Q: The target is a glutathione transferase from Pentapetalae, with the sequence MGDEKVVLLDFWPSPFGMRVRTALAVKGIKYKYKEEDLSNKSDLLLKMNPIHKKIPVLIHNGKPVCESLIQVESIDEIWPHKSPLLPTNPYQRAIAKFWADFVEKKIYDLGKKVWTTKGEEQEAAKKEFIECLKLLEGELGNKDYFGGENLGYVDVVLVPFYSWFYAYEKCGNLALKESAPS

The starting minibinder is MLFEMLLEDAMEILLDYRDNNKSVKKTFKELIKKLKKYDEVEDVKAFQFEDGIAVKVKGKDFEFFFYFFIEQ

All structures and binding effects here are computed, not measured. How does Leu7Gln/Phe49Ala fare in the first round?

A: The predicted effect is negative. In the starting design, the binder's Leu7 on helix 1 rests against target Ser163 and Tyr166, while its Phe49 on strand 1 lies among target Phe11, Pro13, Ser14, Pro15 and Leu38. The variant has no reliable placement on the target. Both changes remove hydrophobic surface, so either could be responsible, and the start remains the current lead.

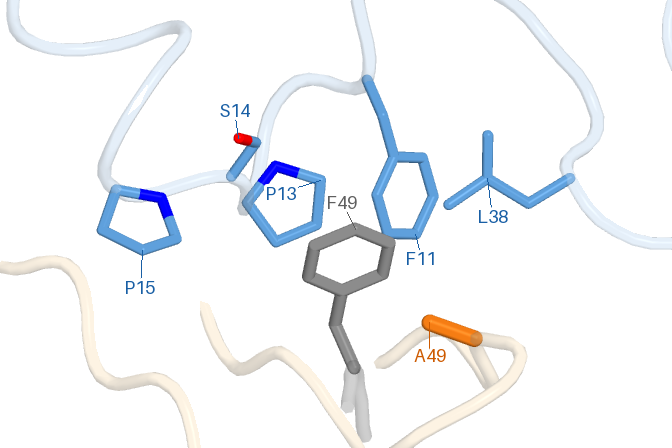
Phe49Ala beside target Phe11, Pro13, Pro15 and Leu38, with the old side chain gray, the new one orange and target residues blue. Dashes in these pictures mark polar contacts in a single prediction; the text follows the consensus of the predictions, so the two can differ.

Q: What does Tyr67Leu do?

A: It ranks lower. Tyr67 on strand 3 touches target Pro15 and Phe161 and makes a backbone hydrogen bond to Ser163. Leucine retains the backbone groups, yet its binding mode is uncertain, which suggests that the ring helps seat this strand.

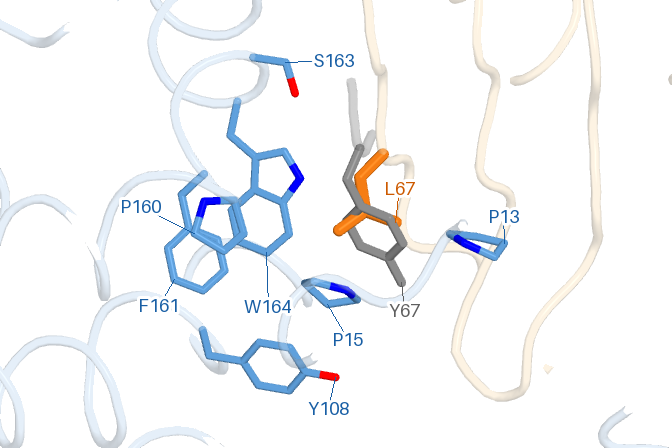
Tyr67Leu near target Pro15, Phe161 and Ser163.

Q: And Gly52Leu?

A: The predicted effect is about neutral, so the change is not kept. Gly52 on strand 2 has no consistent target contact, whereas leucine reaches target Pro15. The binder's Phe3 also gains target Ser163 and Tyr166, and its Tyr67 hydrogen-bonds to the backbone of target Pro13. Meanwhile, binder Arg18 leaves target Trp115, and binder Phe65 leaves target Pro13 and Pro15. The gains and losses may cancel.

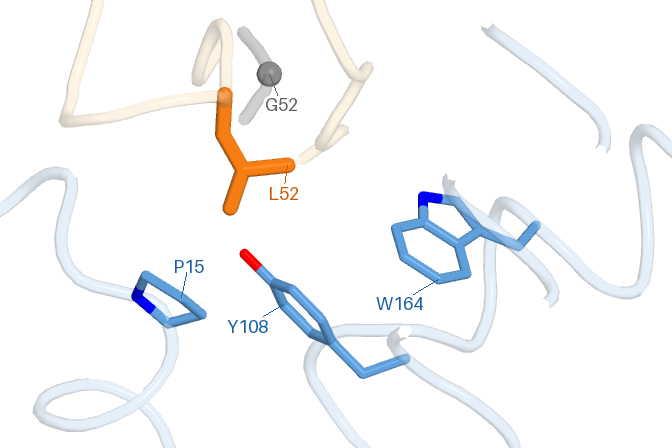
Gly52Leu with target Pro15, Tyr108 and Trp164.

Q: How does Lys45Glu compare?

A: It ranks lower than the current lead. Lys45 on strand 1 lies against target Trp12, and the glutamate variant cannot be placed with confidence. A long, positively charged side chain probably suits the electron-rich indole ring better than a shorter, negative one.

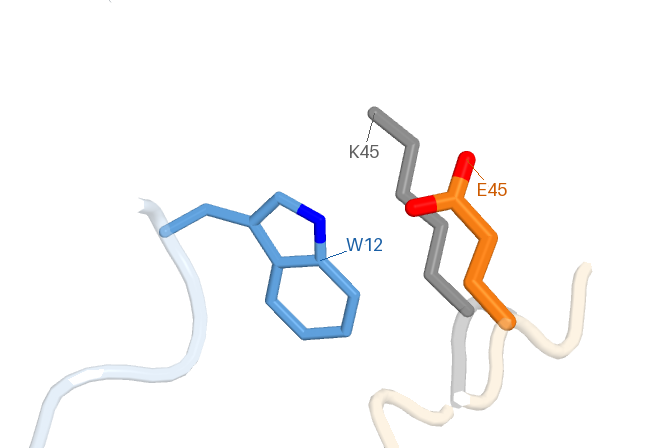
Lys45Glu beside target Trp12.

Q: What about Ala54Val?

A: Its predicted effect is negative. Ala54 on strand 2 sits against target Trp12 and Pro13. Valine's branched side chain may crowd that loop, though there is no dependable structure of the variant complex to confirm a clash.

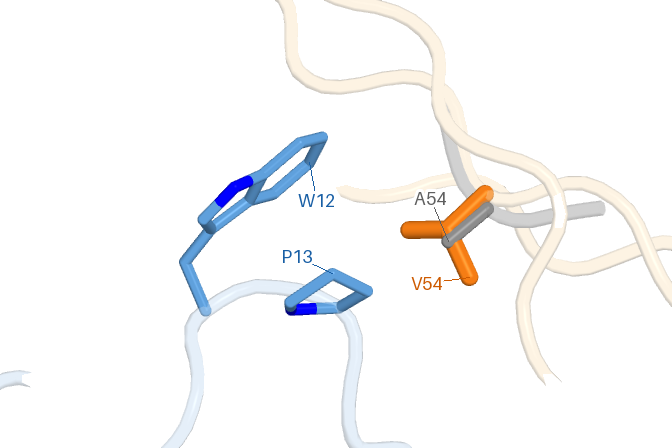
Ala54Val next to target Trp12 and Pro13.

Q: What happens with Glu50Leu?

A: The design ranks lower. Glu50, in a binder loop, only grazes target Phe16, and the leucine variant has no well-defined bound arrangement. So slight a contact does not explain the result.

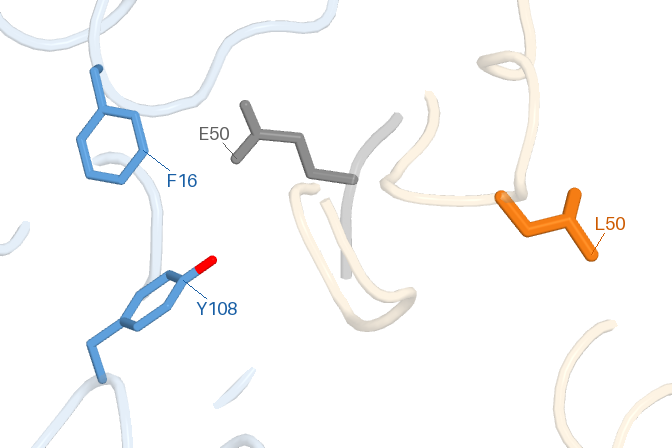
Glu50Leu laid onto the earlier design's pose, near target Phe16 and Tyr108.

Q: Where does Phe69Tyr rank?

A: Lower than the current lead. Phe69 on strand 3 nestles among target Tyr108, Gly111, Lys112, Trp115, Phe161 and Trp164. Tyrosine adds only a hydroxyl, but the modelled complex becomes uncertain. That polar group may be costly to accommodate in a largely aromatic pocket.

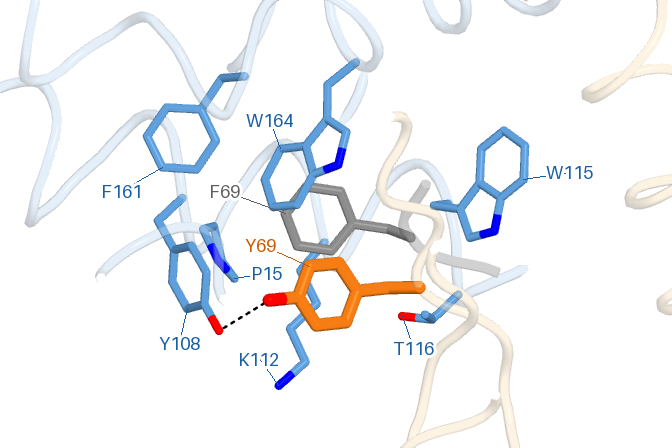
Phe69Tyr among target Tyr108, Lys112, Trp115, Phe161 and Trp164.

Q: What is the effect of Phe49Ser?

A: It is predicted to be negative, with no trustworthy placement of the binder. This round changes position 49 alone, so the ring appears to matter in its own right. Small, polar serine probably cannot cover the surface around target Phe11, Pro13, Pro15 and Leu38.

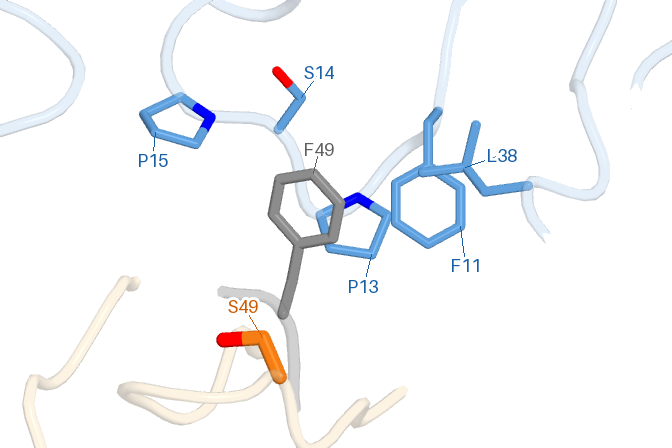
Phe49Ser with target Phe11, Pro13, Ser14, Pro15 and Leu38.

Q: How does Arg18Phe/Phe49Leu do?

A: The pair ranks lower, and its contacts cannot be read reliably. In the current lead, Arg18 on helix 1 leans on target Trp115. Leucine keeps position 49 hydrophobic but lacks the flat ring that meets target Phe11 and Pro13. The effects of the two changes cannot be separated.

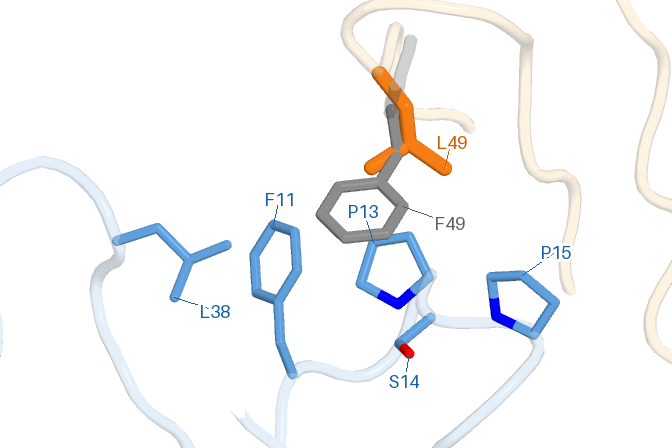
Phe49Leu near target Phe11, Pro13, Pro15 and Leu38.

Q: And Phe47Met?

A: It ranks about level and is not carried forward. On strand 1, methionine touches the same target residues as phenylalanine: Phe11, Trp12 and Pro13. Elsewhere, binder Glu71 loses its contact with target Thr116. An aromatic ring seems dispensable at position 47.

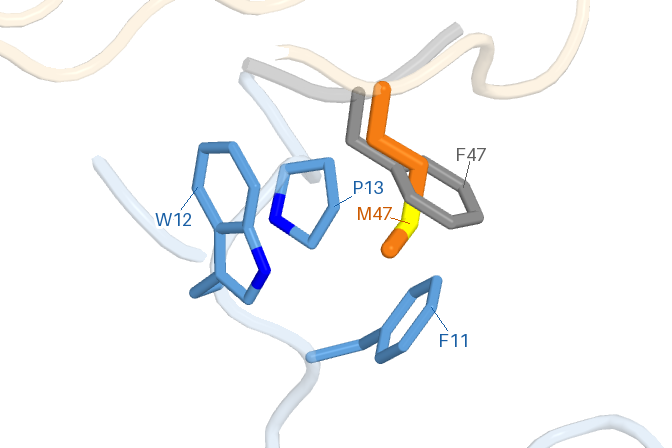
Phe47Met beside target Phe11, Trp12 and Pro13.

Q: What comes of Phe65Ile?

A: A negative predicted effect. Phe65 on strand 3 spans target Trp12, Pro13, Pro15 and Met18, while the isoleucine variant finds no convincing fit. Isoleucine is shorter and branches near the backbone, so reach and shape may matter beyond hydrophobicity.

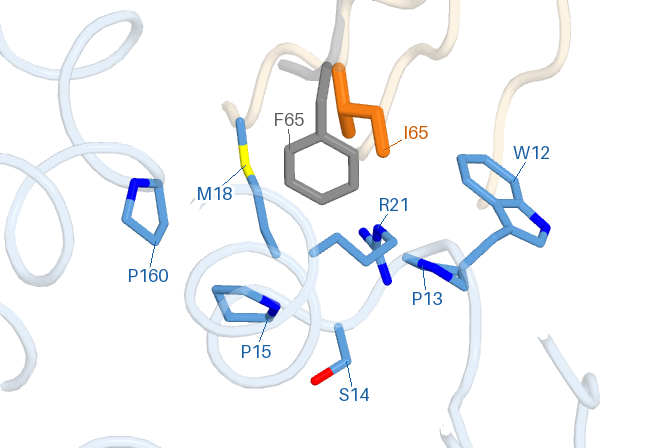
Phe65Ile with target Trp12, Pro13, Pro15 and Met18.

Q: How does Tyr67Thr fare?

A: This variant ranks lower, and its position on the target is unresolved. Threonine has a hydroxyl and generally suits strands, but it is unlikely to cover target Pro15 and Phe161 as tyrosine does. Together with the leucine result, this points to a need for the large ring.

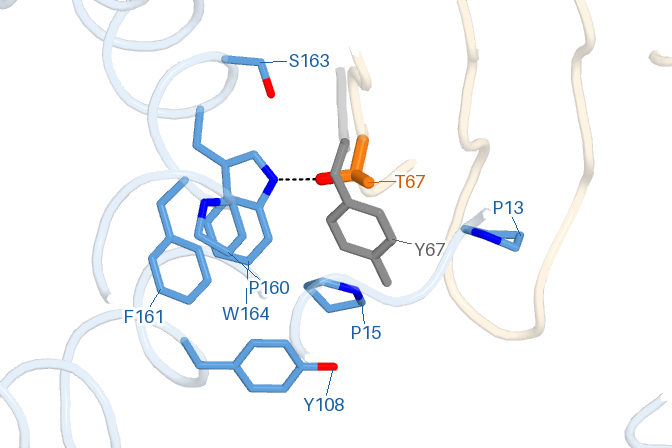
Tyr67Thr near target Pro15, Phe161 and Ser163.

Q: What about Arg18Met?

A: The predicted effect is negative, leaving the start as the current lead. Arginine can lay its flat, charged end against a ring such as that of target Trp115, and methionine lacks that group. This is a tentative explanation, since the variant's interface is uncertain.

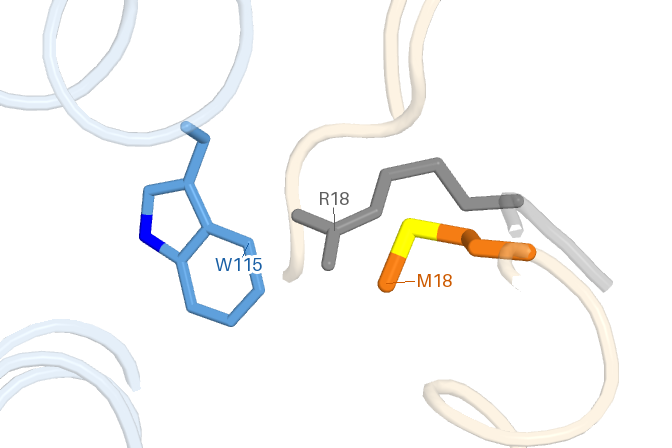
Arg18Met beside target Trp115.

Q: What does Met11Phe do?

A: It ranks higher and becomes the current lead. Met11 on the binder's helix 1 touches target Ala167 and Lys170. Phenylalanine keeps Ala167, gives up Lys170 and adds target Trp115 and Cys171. Its broad, rigid ring plausibly bridges the hydrophobic faces of these target helices better than flexible methionine.

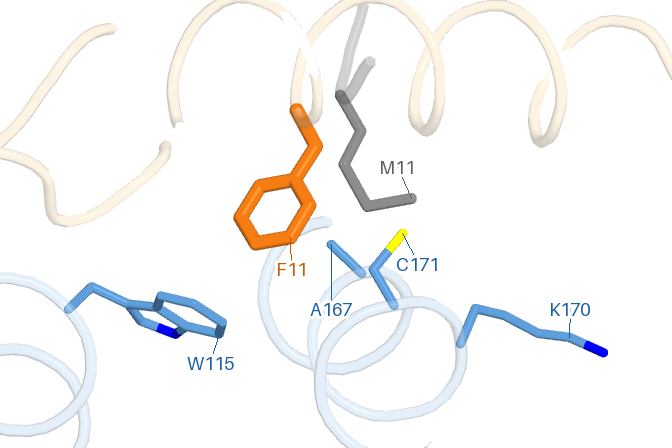
Met11Phe among target Trp115, Ala167, Lys170 and Cys171.

Q: On that background, how does Phe49Val compare?

A: It ranks far lower, and no reliable complex emerges. Valine is hydrophobic but probably too short to fill the space between target Phe11, Pro15 and Leu38. As with serine, a smaller side chain is a poor substitute for the ring.

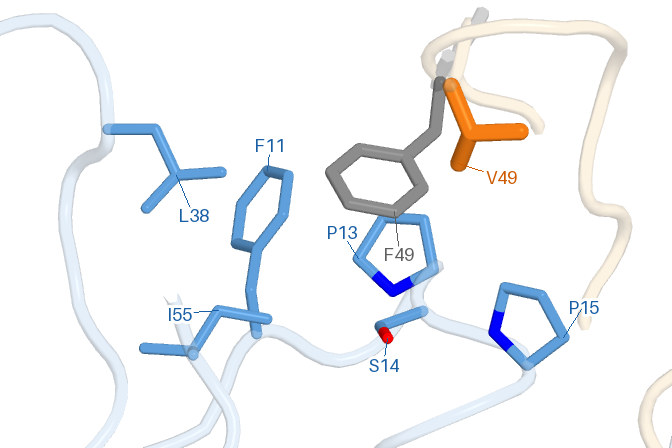
Phe49Val laid onto the earlier design's pose, with target Phe11, Pro13, Pro15, Leu38 and Ile55.

Q: And Phe47Ala?

A: The predicted effect is positive, and the change joins Met11Phe in the current lead. Alanine still touches target Trp12 and Pro13 but loses target Phe11, while the binder's nearby Phe49 gains target Phe16. Trimming position 47 may let Phe49 settle further into its site, something the bulkier methionine might not allow.

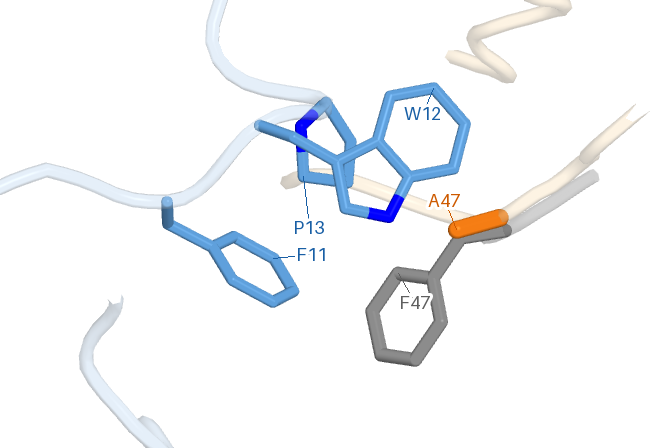
Phe47Ala next to target Phe11, Trp12 and Pro13.

Q: What happens with Leu14Met/Gly52Leu?

A: The design ranks far higher, and both changes enter the current lead. Neither original residue has a persistent target contact. Now Met14 on helix 1 reaches target Trp115, and Leu52 meets target Pro15 and Tyr108.

Elsewhere, binder Phe3 gains target Ser163, binder Asp51 presses against target Tyr108, and binder Tyr67 hydrogen-bonds to the backbone of target Pro13. Binder Phe11 loses target Cys171, and binder Phe65 loses target Pro13 and Pro15.

Wider hydrophobic coverage may explain the gain. Gly52Leu alone is about neutral on the starting design, but the background differs here and Leu14Met never appears alone, so neither change can take sole credit.

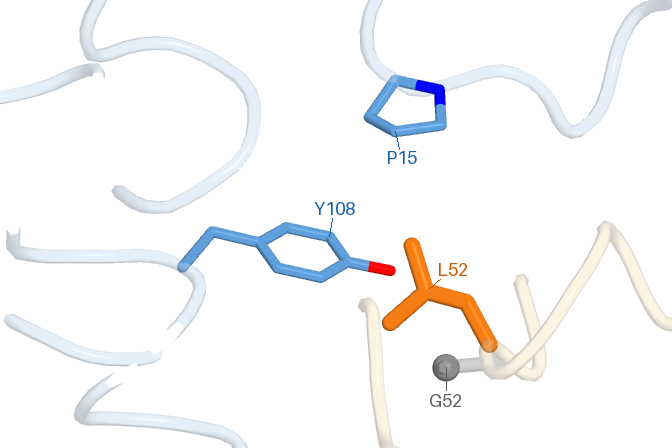
Gly52Leu beside target Pro15 and Tyr108.

Q: How does Phe49His/Phe69Tyr fare?

A: The predicted effect is strongly negative, so the current lead stands. His49 keeps target Phe11, Pro13 and Ser14 but loses Pro15, Phe16, Leu38 and Ile55. Tyr69 retains the contacts of phenylalanine and adds hydrogen bonds to the backbones of target Tyr108 and Lys112. Binder Phe3 also loses target Tyr162 and Ser163, and binder Asp51 no longer presses against target Tyr108.

The new hydrogen bonds apparently do not make up for the lost packing. Both changes may contribute, since Phe69Tyr and other replacements of Phe49 also rank lower on their own.

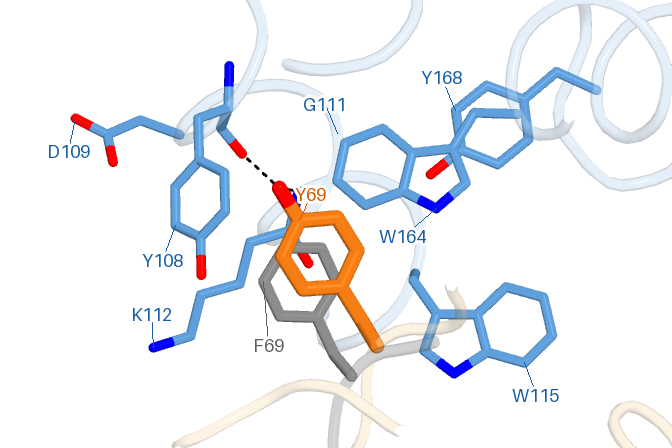
Phe69Tyr with target Tyr108, Gly111, Lys112, Trp115 and Trp164.

Q: Which design ranks highest overall?

A: The one carrying Met11Phe/Leu14Met/Phe47Ala/Gly52Leu. It ranks far higher than the start, and its interface is predicted with confidence. Its sequence is MLFEMLLEDAFEIMLDYRDNNKSVKKTFKELIKKLKKYDEVEDVKAAQFEDLIAVKVKGKDFEFFFYFFIEQ

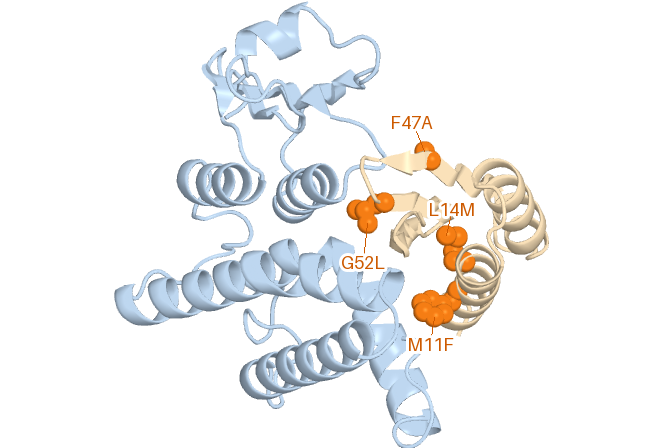
The whole final complex, with the target pale blue, the binder pale orange and the side chains that differ from the start as orange spheres.

Q: What does this target want from a binder?

A: The predictions favor aromatic side chains on the binder's strands. Phe49 fills the site around target Phe11, Pro15 and Leu38, and Phe65 meets target Trp12 and Met18. Tyr67 covers target Pro15 and hydrogen-bonds to the neighboring backbone, while Phe69 sits among target Tyr108, Trp115 and Trp164.

Beside target Trp12 and Pro13, they favor small alanines at binder positions 47 and 54, with Lys45 against the indole. On helix 1, they favor Phe11 and Arg18 against target Trp115. Hydrophobic Met14 and Leu52 are favored as a pair, adding cover on target Trp115, Pro15 and Tyr108.

The predictions argue against smaller, nonaromatic side chains at binder positions 49, 65 and 67, and against a hydroxyl on Phe69. They also disfavor valine at 54, a charge reversal at 45, and the hydrophobic changes Arg18Met and Glu50Leu.